The target is the molybdopterin synthase sulfur carrier subunit from unclassified Gammaproteobacteria.

Target sequence: MAVTVKFFANLRESVGISSTTVEYVPDMKIADVWKAAAKGKERPLGMLTAVNMEYAKDDVVIRDNDEVAFFPMVSGG

Starting nanobody, numbered sequentially along the chain: QVKLQESGGGLVQPGGSLRLSCASSVPISSINIMGWYRQAPGKQRELVAGIFSDGDTRYADSVKGRFTISRDDAKNTVFLQMNSLTTEDTAVYYCNAMRLTRDELIFYWGQGTQVTVSS

The two are predicted to dock like this:
């Protein structure tokens, strides 16, 4: 039971990884995914989330084997 | 490749209005996020407004209530209606498209259109 987590642009540097997996738990929210994957870093204001490559709001239902991407609104390069 | 073409910039007096357009070479329904950024002389490029594939919008605090971003999927075009303009809105305005793949976040930029607010 796992969720794949990916970090894009400057989030890769600030979190220190580009990809990881976290344990899926029922009723898991985007905030829980961030907390489990981001190595204690605070979630930047205005950071965006996609689930299975579709834009997602914080209230989205996370399912087992979902792919969650975190990325900034502005270009990191 | 996504190509973006801005239009609608120009010279306007304080308190005036302009409408910017950004035409896309691909269906905008296929693009995760489109937006407008601006860069004033000597400043970093900043977000002005964004519109998401689900229709949600976001605005910089400095333009909230004055600017409106919208999209017309049939025309493959995103618009920025700018009202109550001040000299602080003077900048080059860039259209942006953000496309997320499994492995990359890809930004596409237009060439920019100049907006000048002056008496």
């Amino acid at each position: 039971m796992a969720v794949t987590v990916k970090f894009f642009a400057n989030l890769r540097e600030s979190v220190g990884i580009s990809s990881t997996t976290v344990e899926y738990v029922p009723d898991m929210k985007i905030a829980d995914v961030w907390k489990a994957a981001a190595k204690g870093k605070e979630r930047p204001l205005g950071m965006l989330t996609a689930v299975n490559m579709e834009y997602a709001k914080d209230d989205v239902v996370i399912r087992d084997n979902d792919e969650v991407a975190f990325f900034p609104m502005v270009s990191g390069g | 490749q996504v190509k973006l073409q801005e239009s609608g910039g120009g010279l306007v007096q304080p308190g005036g209005s302009l409408r910017l357009s950004c035409a896309s070479s691909v269906p905008i329904s296929s693009i995760n996020i489109m937006g407008w950024y601006r860069q004033a002389p000597g400043k970093q490029r900043e977000l002005v407004a964004g519109i998401f594939s689900d229709g949600d919008t976001r605005y910089a605090d400095s333009v909230k209530g004055r600017f409106t971003i919208s999209r017309d999927d049939a025309k493959n075009t995103v618009f920025l209606q700018m009202n109550s303009l001040t000299t602080e809105d003077t900048a080059v305005y860039y259209c942006n498209a953000m496309r997320l793949t499994r492995d990359e976040l890809i930004f596409y930029w237009g060439q920019g259109t100049q907006v000048t607010v002056s008496s």

All structures and effects on binding described here are computed predictions, not measurements.

Is the target predicted to be bound less tightly after N32D+D56L+F107L? Yes, much less tightly, so the starting design remains the baseline. In that design, the binder's Asn32 in CDR1 hydrogen-bonds to the backbone of target Met53, Asp56 in CDR2 forms a salt bridge with target Lys57, and Phe107 in CDR3 rests against target Val74 and Ser75. Leucine cannot form that salt bridge, but the candidate has no reliable modelled position on the target, and no single substitution can be blamed.

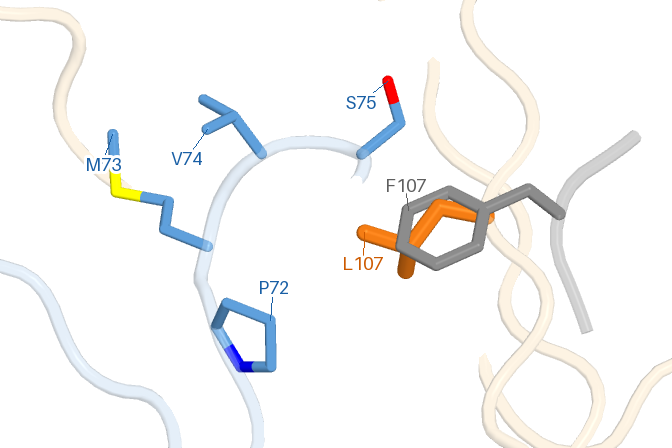
F107L is shown near target Met73, Val74 and Ser75, with the old side chain gray, the new one orange and target residues blue. These views use one predicted model apiece and draw its polar contacts as dashes; some don't hold up in repeat predictions, and the text doesn't count them.

Would F52L+D56E+L100M give a better predicted binder than the baseline? No, a worse one. The binder's Phe52 in CDR2 lies against target Leu48 and Tyr55, Asp56 pairs with target Lys57, and Leu100 in CDR3 meets target Phe8 and Phe71. Each substitution preserves hydrophobicity or charge while altering shape. The resulting complex is too uncertain to show which contacts suffer.

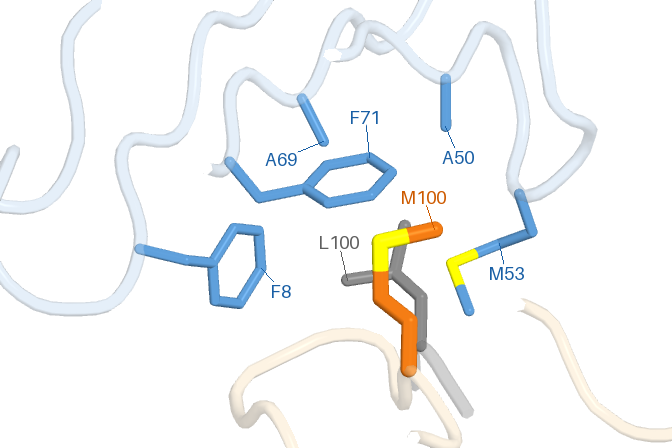
L100M is shown with target Phe8, Met53 and Phe71.

Does R58I make the binder stick better in the model? No, it makes predicted binding worse. The binder's Arg58 in CDR2 hydrogen-bonds to target Tyr55, which the shorter, nonpolar isoleucine side chain cannot do. The position may need a long hydrogen-bond donor, although without a dependable structure for the candidate this remains an inference.

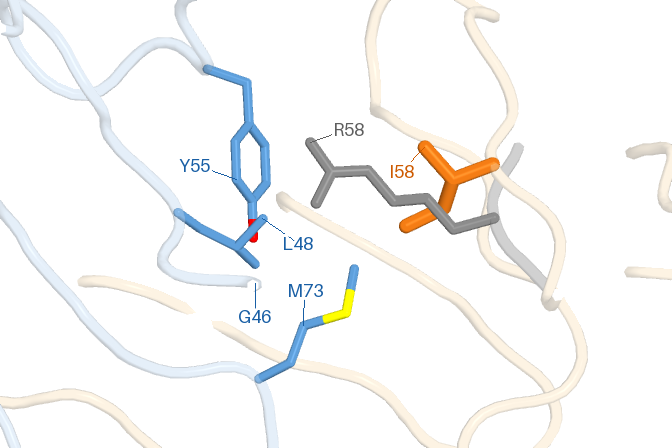
R58I is shown with target Gly46, Leu48, Tyr55 and Met73.

What does I33V+F52M+I106L do to the binder's predicted affinity? It raises it greatly, and this candidate becomes the baseline. In CDR1, Ile33 touches target Phe71 and Met73, while the smaller Val33 keeps only Met73. Met52 holds on to target Tyr55 and trades Leu48 for Met73. Position 106 in CDR3 makes no lasting target contact with either side chain.

The binder's CDR2 also adjusts: Asp54 gains a salt bridge with target Lys57, Asp56 settles against target Tyr55, and Arg58 moves its hydrogen bond from Tyr55 to the target's Gly46 backbone. A flexible methionine may let the loop fit better, but the credit belongs to the three substitutions together.

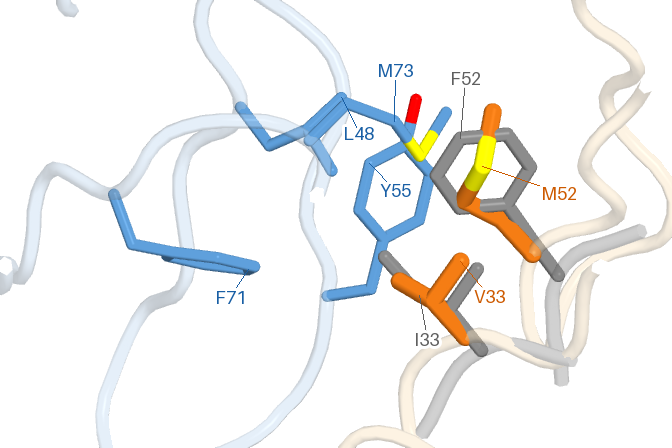
F52M and I33V are shown with target Leu48, Tyr55, Phe71 and Met73.

What is the predicted binding outcome of M98L? There is no meaningful shift, and the baseline keeps methionine. The binder's Met98 in CDR3 lies across target Phe71, Met73 and Val74. Leucine retains the first two and lets go of Val74. A similarly sized hydrophobic side chain seems sufficient while those remaining contacts hold.

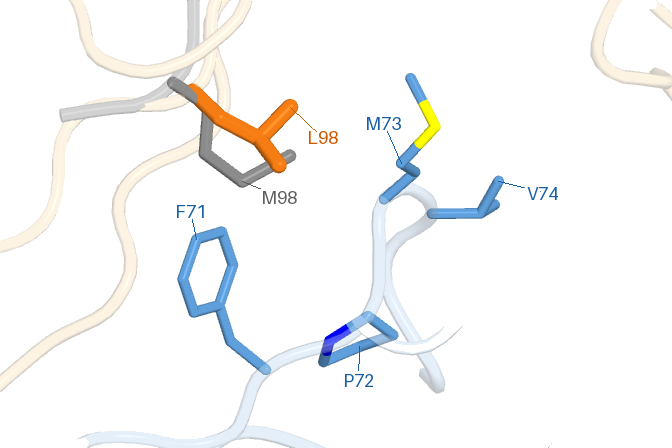
M98L is shown with target Phe71, Met73 and Val74.

Does D56N+N96F+F107Y raise, lower or preserve predicted binding? It lowers it sharply. The binder's Asp56 hydrogen-bonds to and lies against target Tyr55, besides pairing with Lys57. Neutral Asn56 merely rests on Lys57. In CDR3, Phe96 only grazes target Met73, where Asn96 has no consistent contact, and Tyr107 shifts from target Val74 to Ser75.

The binder's framework Tyr37 gains a hydrogen bond to the target's Ser75 backbone, and Arg58 gains packing on target Gly46. These apparently fail to offset the losses, whose individual costs are unknown.

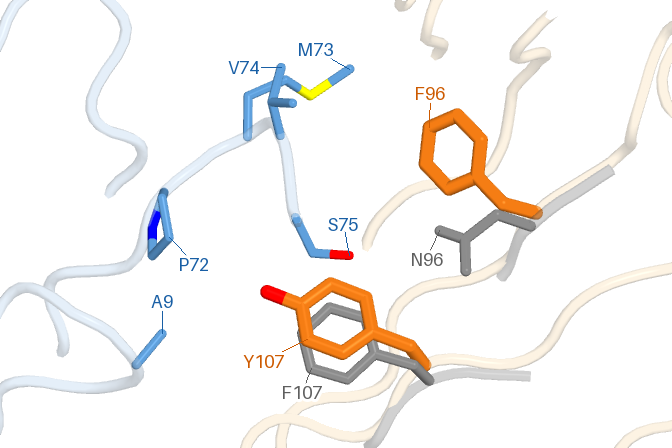
F107Y and N96F are shown with target Met73, Val74 and Ser75.

Is the target expected to be bound less tightly after M52V+M98I+F107Y? Yes, far less tightly. The binder's Val52 keeps target Tyr55 but no longer reaches Met73, and Ile98 keeps target Met73 but loses Phe71 and Val74. Tyr107 again leaves target Val74 for Ser75, this time hydrogen-bonding to the Gly76 backbone.

Elsewhere, the binder's Asp56 stops packing against target Tyr55, and Asp103 loses a backbone hydrogen bond with target Arg12. Valine and isoleucine branch close to the backbone and reach less far than methionine, so thinner hydrophobic packing is a plausible explanation for the combined result.

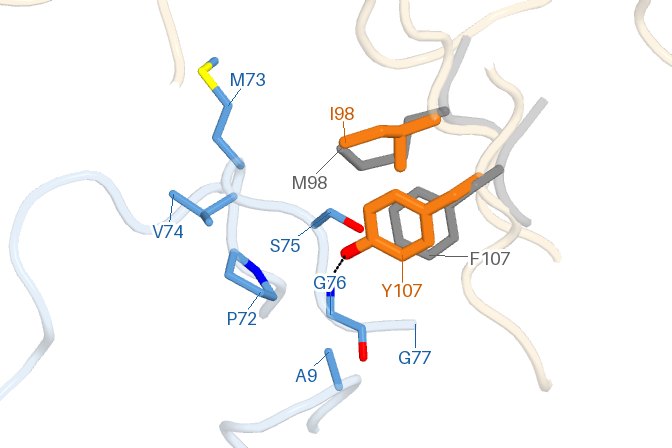
F107Y and M98I are shown with target Met73, Val74, Ser75 and Gly76.

Would R102G give a better predicted binder than the baseline? No, a much worse one. The binder's Arg102 in CDR3 makes a backbone hydrogen bond with target Lys6, leans on target Met53 and forms a salt bridge with target Glu67. Glycine leaves only glancing contacts there, and nearby Leu100 loses target Phe71. With no side chain and greater backbone freedom, glycine may loosen this part of the loop.

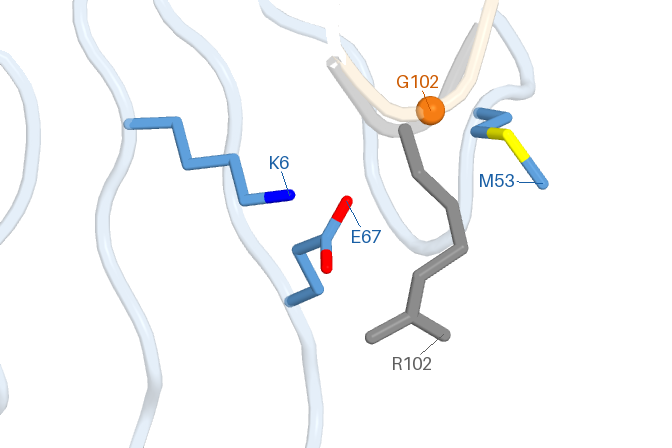
R102G is shown with target Lys6, Met53 and Glu67.

Does F107T make the binder stick better in the model? Yes, it improves predicted binding and is carried into the baseline. The binder's Phe107 sits against target Val74, which the smaller threonine only brushes in this structure. Meanwhile, the binder's Val33 gains contact with target Phe71, and Arg58 loses contact with target Met73. The direct contact does not explain the gain, though removing a bulky ring may let the surrounding surfaces settle together.

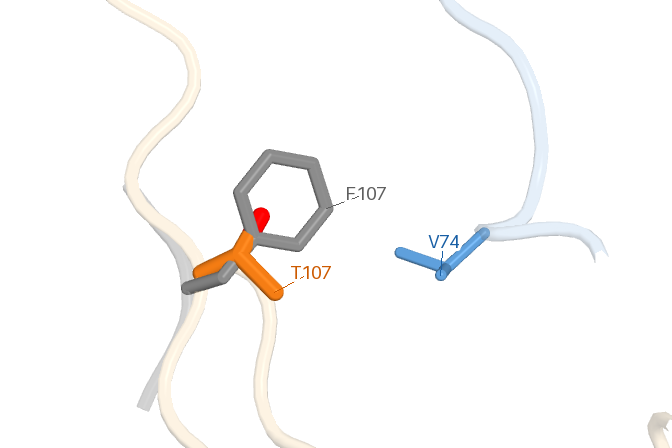
F107T is shown beside target Val74.

What does D54L do to predicted affinity? It raises it, and Leu54 joins the baseline. The binder's Asp54 in CDR2 touches target Tyr55 and forms a salt bridge with Lys57, whereas leucine packs against both. The binder's Asp56 also exchanges its salt bridge with Lys57 for packing, and Val33 loses target Met73.

Lysine has a hydrocarbon stem beneath its charged tip. Covering that stem and the tyrosine ring may be worth more than charge pairs that compete with water.

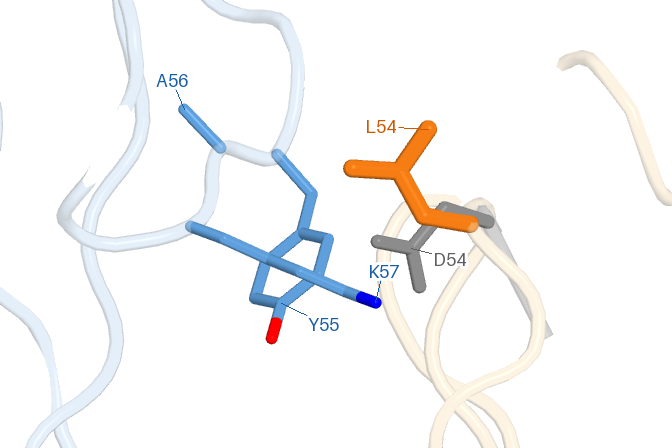
D54L is shown with target Tyr55, Ala56 and Lys57.

What is the predicted binding outcome of M52F+L54E+E104F? It is a large reduction. The binder's Phe52 adds target Leu48 and Met73 to the Tyr55 contact, but Glu54 gives up leucine's hold on target Tyr55 and Lys57 and finds no stable partner. Position 104 in CDR3 only skims target Phe8, as either glutamate or phenylalanine.

The binder's framework Arg45 also loses target Gly76, and Thr107 loses its modest contact with target Val74. The result fits a preference for hydrophobic packing at 54, without isolating it.

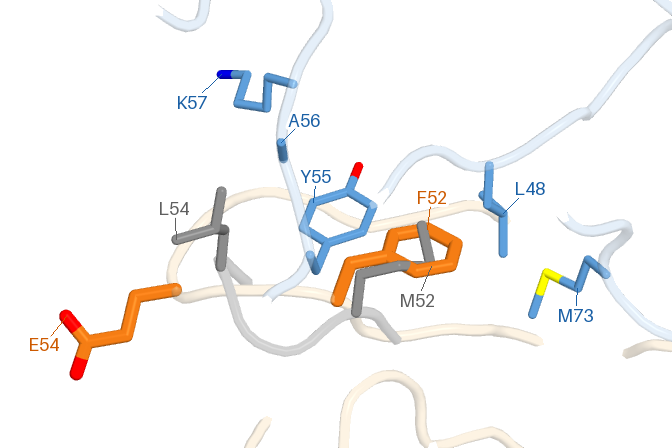
M52F and L54E are shown with target Leu48, Tyr55, Lys57 and Met73.

Does N32H+M52V+M98F raise, lower or preserve predicted binding? It lowers it substantially. The binder's His32 keeps the hydrogen bond to the target's Met53 backbone, and Val52 touches target Leu48 as well as Tyr55. Phe98, however, retains only target Met73, losing Phe71 and Val74.

The binder's framework Gln44 and Arg45 lose their packing on target Gly77 and Gly76, respectively. Asp56 leaves target Tyr55 while regaining its Lys57 salt bridge, and Leu100 picks up target Met53. A rigid ring may fit poorly at 98, but the other substitutions could also contribute.

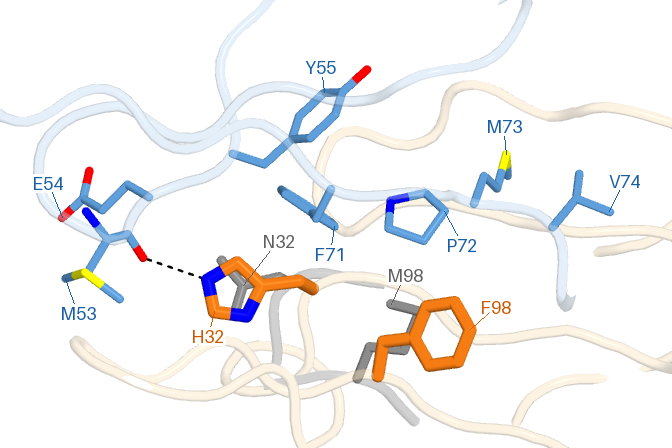
M98F and N32H are shown with target Met53, Phe71, Met73 and Val74.

Is the target predicted to be bound less tightly after R102S? No, about equally tightly, and the baseline keeps arginine. The binder's Ser102 gives up the salt bridge with target Glu67 and the packing on target Met53. It preserves the backbone hydrogen bond with target Lys6, hydrogen-bonds to both Lys6 and Glu67, and removes a positive charge from beside Lys6. Taken with the glycine result, this suggests that a polar anchor matters more here than length or charge.

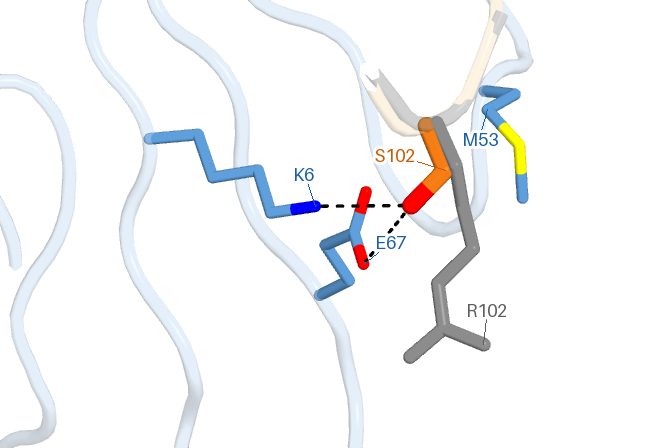
R102S is shown with target Lys6, Met53 and Glu67.

Would L105F give a better predicted binder than the baseline? No, a worse one. The binder's Leu105 in CDR3 nestles against target Phe8 and Phe71. Phenylalanine keeps both and also reaches Val74, while the binder's Tyr37 gains target Gly76. However, the binder's Val33 loses target Phe71, so the larger ring may disturb its neighbours' fit even as it adds contact of its own.

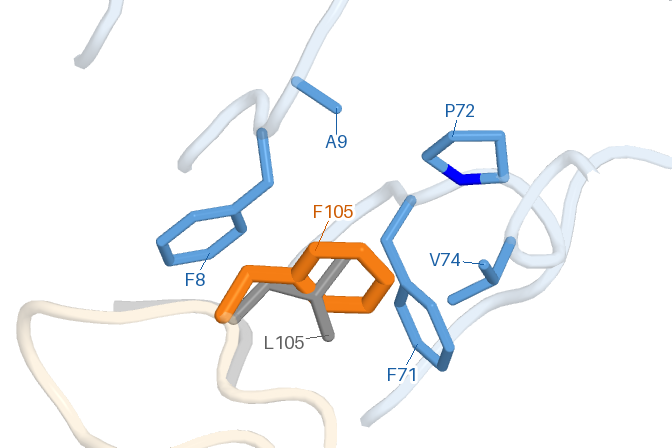
L105F is shown with target Phe8, Phe71 and Val74.

Does T107V make the binder stick better in the model? No, predicted binding stays roughly where it is, and threonine is retained. Both binder side chains rest against target Val74 and have nearly the same shape. Since exchanging a hydroxyl for a methyl makes little difference, compact size probably explains threonine's advantage over phenylalanine.

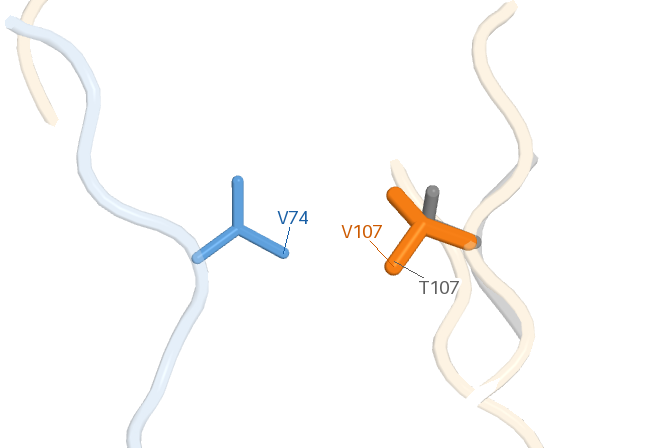
T107V is shown beside target Val74.

What does D103N do to predicted affinity? It has no meaningful effect, so the baseline stands. The binder's Asp103 in CDR3 forms a salt bridge with target Lys6, whereas asparagine has only faint contact with Lys6 and Phe8. The binder's Arg45 gains a hydrogen bond to the target's Gly76 backbone. Either the salt bridge contributes little or the new bond compensates.

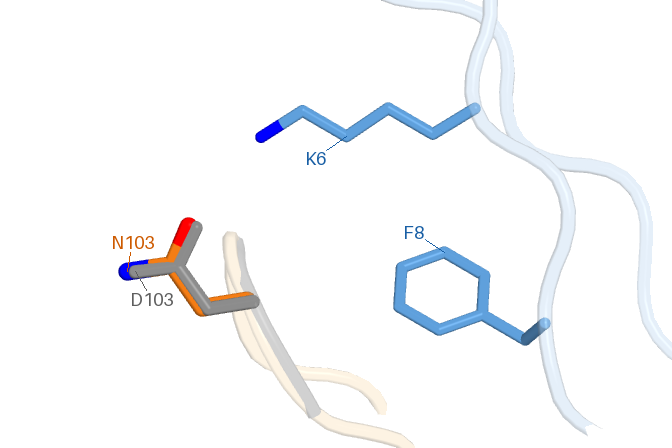
D103N is shown with target Lys6 and Phe8.

The best design overall carries I33V+F52M+D54L+I106L+F107T. Its interface is modelled with confidence, and it is predicted to bind far better than the starting nanobody.

Final sequence: QVKLQESGGGLVQPGGSLRLSCASSVPISSINVMGWYRQAPGKQRELVAGIMSLGDTRYADSVKGRFTISRDDAKNTVFLQMNSLTTEDTAVYYCNAMRLTRDELLTYWGQGTQVTVSS

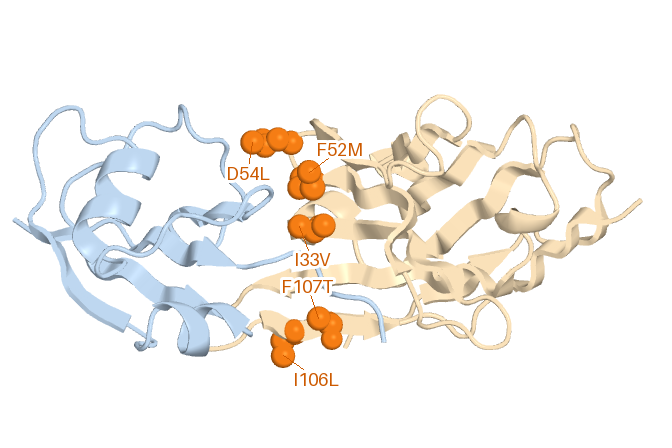
The final complex is shown with the target pale blue, the binder pale orange and the side chains that differ from the start as orange spheres.

Against this target, the predictions favor well-fitted aliphatic side chains over the hydrophobic surface formed by Phe8, Phe71, Met73 and Val74. The binder covers it with Val33, Leu47, methionine or leucine at 98, Leu100 and Leu105, plus a compact threonine or valine at 107. Its framework Tyr37, Gln44, Arg45 and Trp109 meet the target's tail from Val74 to Gly77.

Around target Tyr55 and Lys57, the favored binder has Met52 and a hydrophobic Leu54, with Asp56 hydrogen-bonding to Tyr55. Polar anchors complete the interface: the binder's Asn32 and Arg58 reach the target backbone at Met53 and Gly46, and arginine or serine at 102 engages target Lys6 and Glu67. The binder's charge at 103 appears optional.

The predictions argue against glycine at binder position 102, phenylalanine at 105 or 107, and, in the starting design, isoleucine at 58. Valine at 52, glutamate at 54, isoleucine or phenylalanine at 98 and tyrosine at 107 are suspect, but appear only in combinations. Overall, the predictions favor a close fit and well-placed hydrogen bonds over added bulk or extra salt bridges.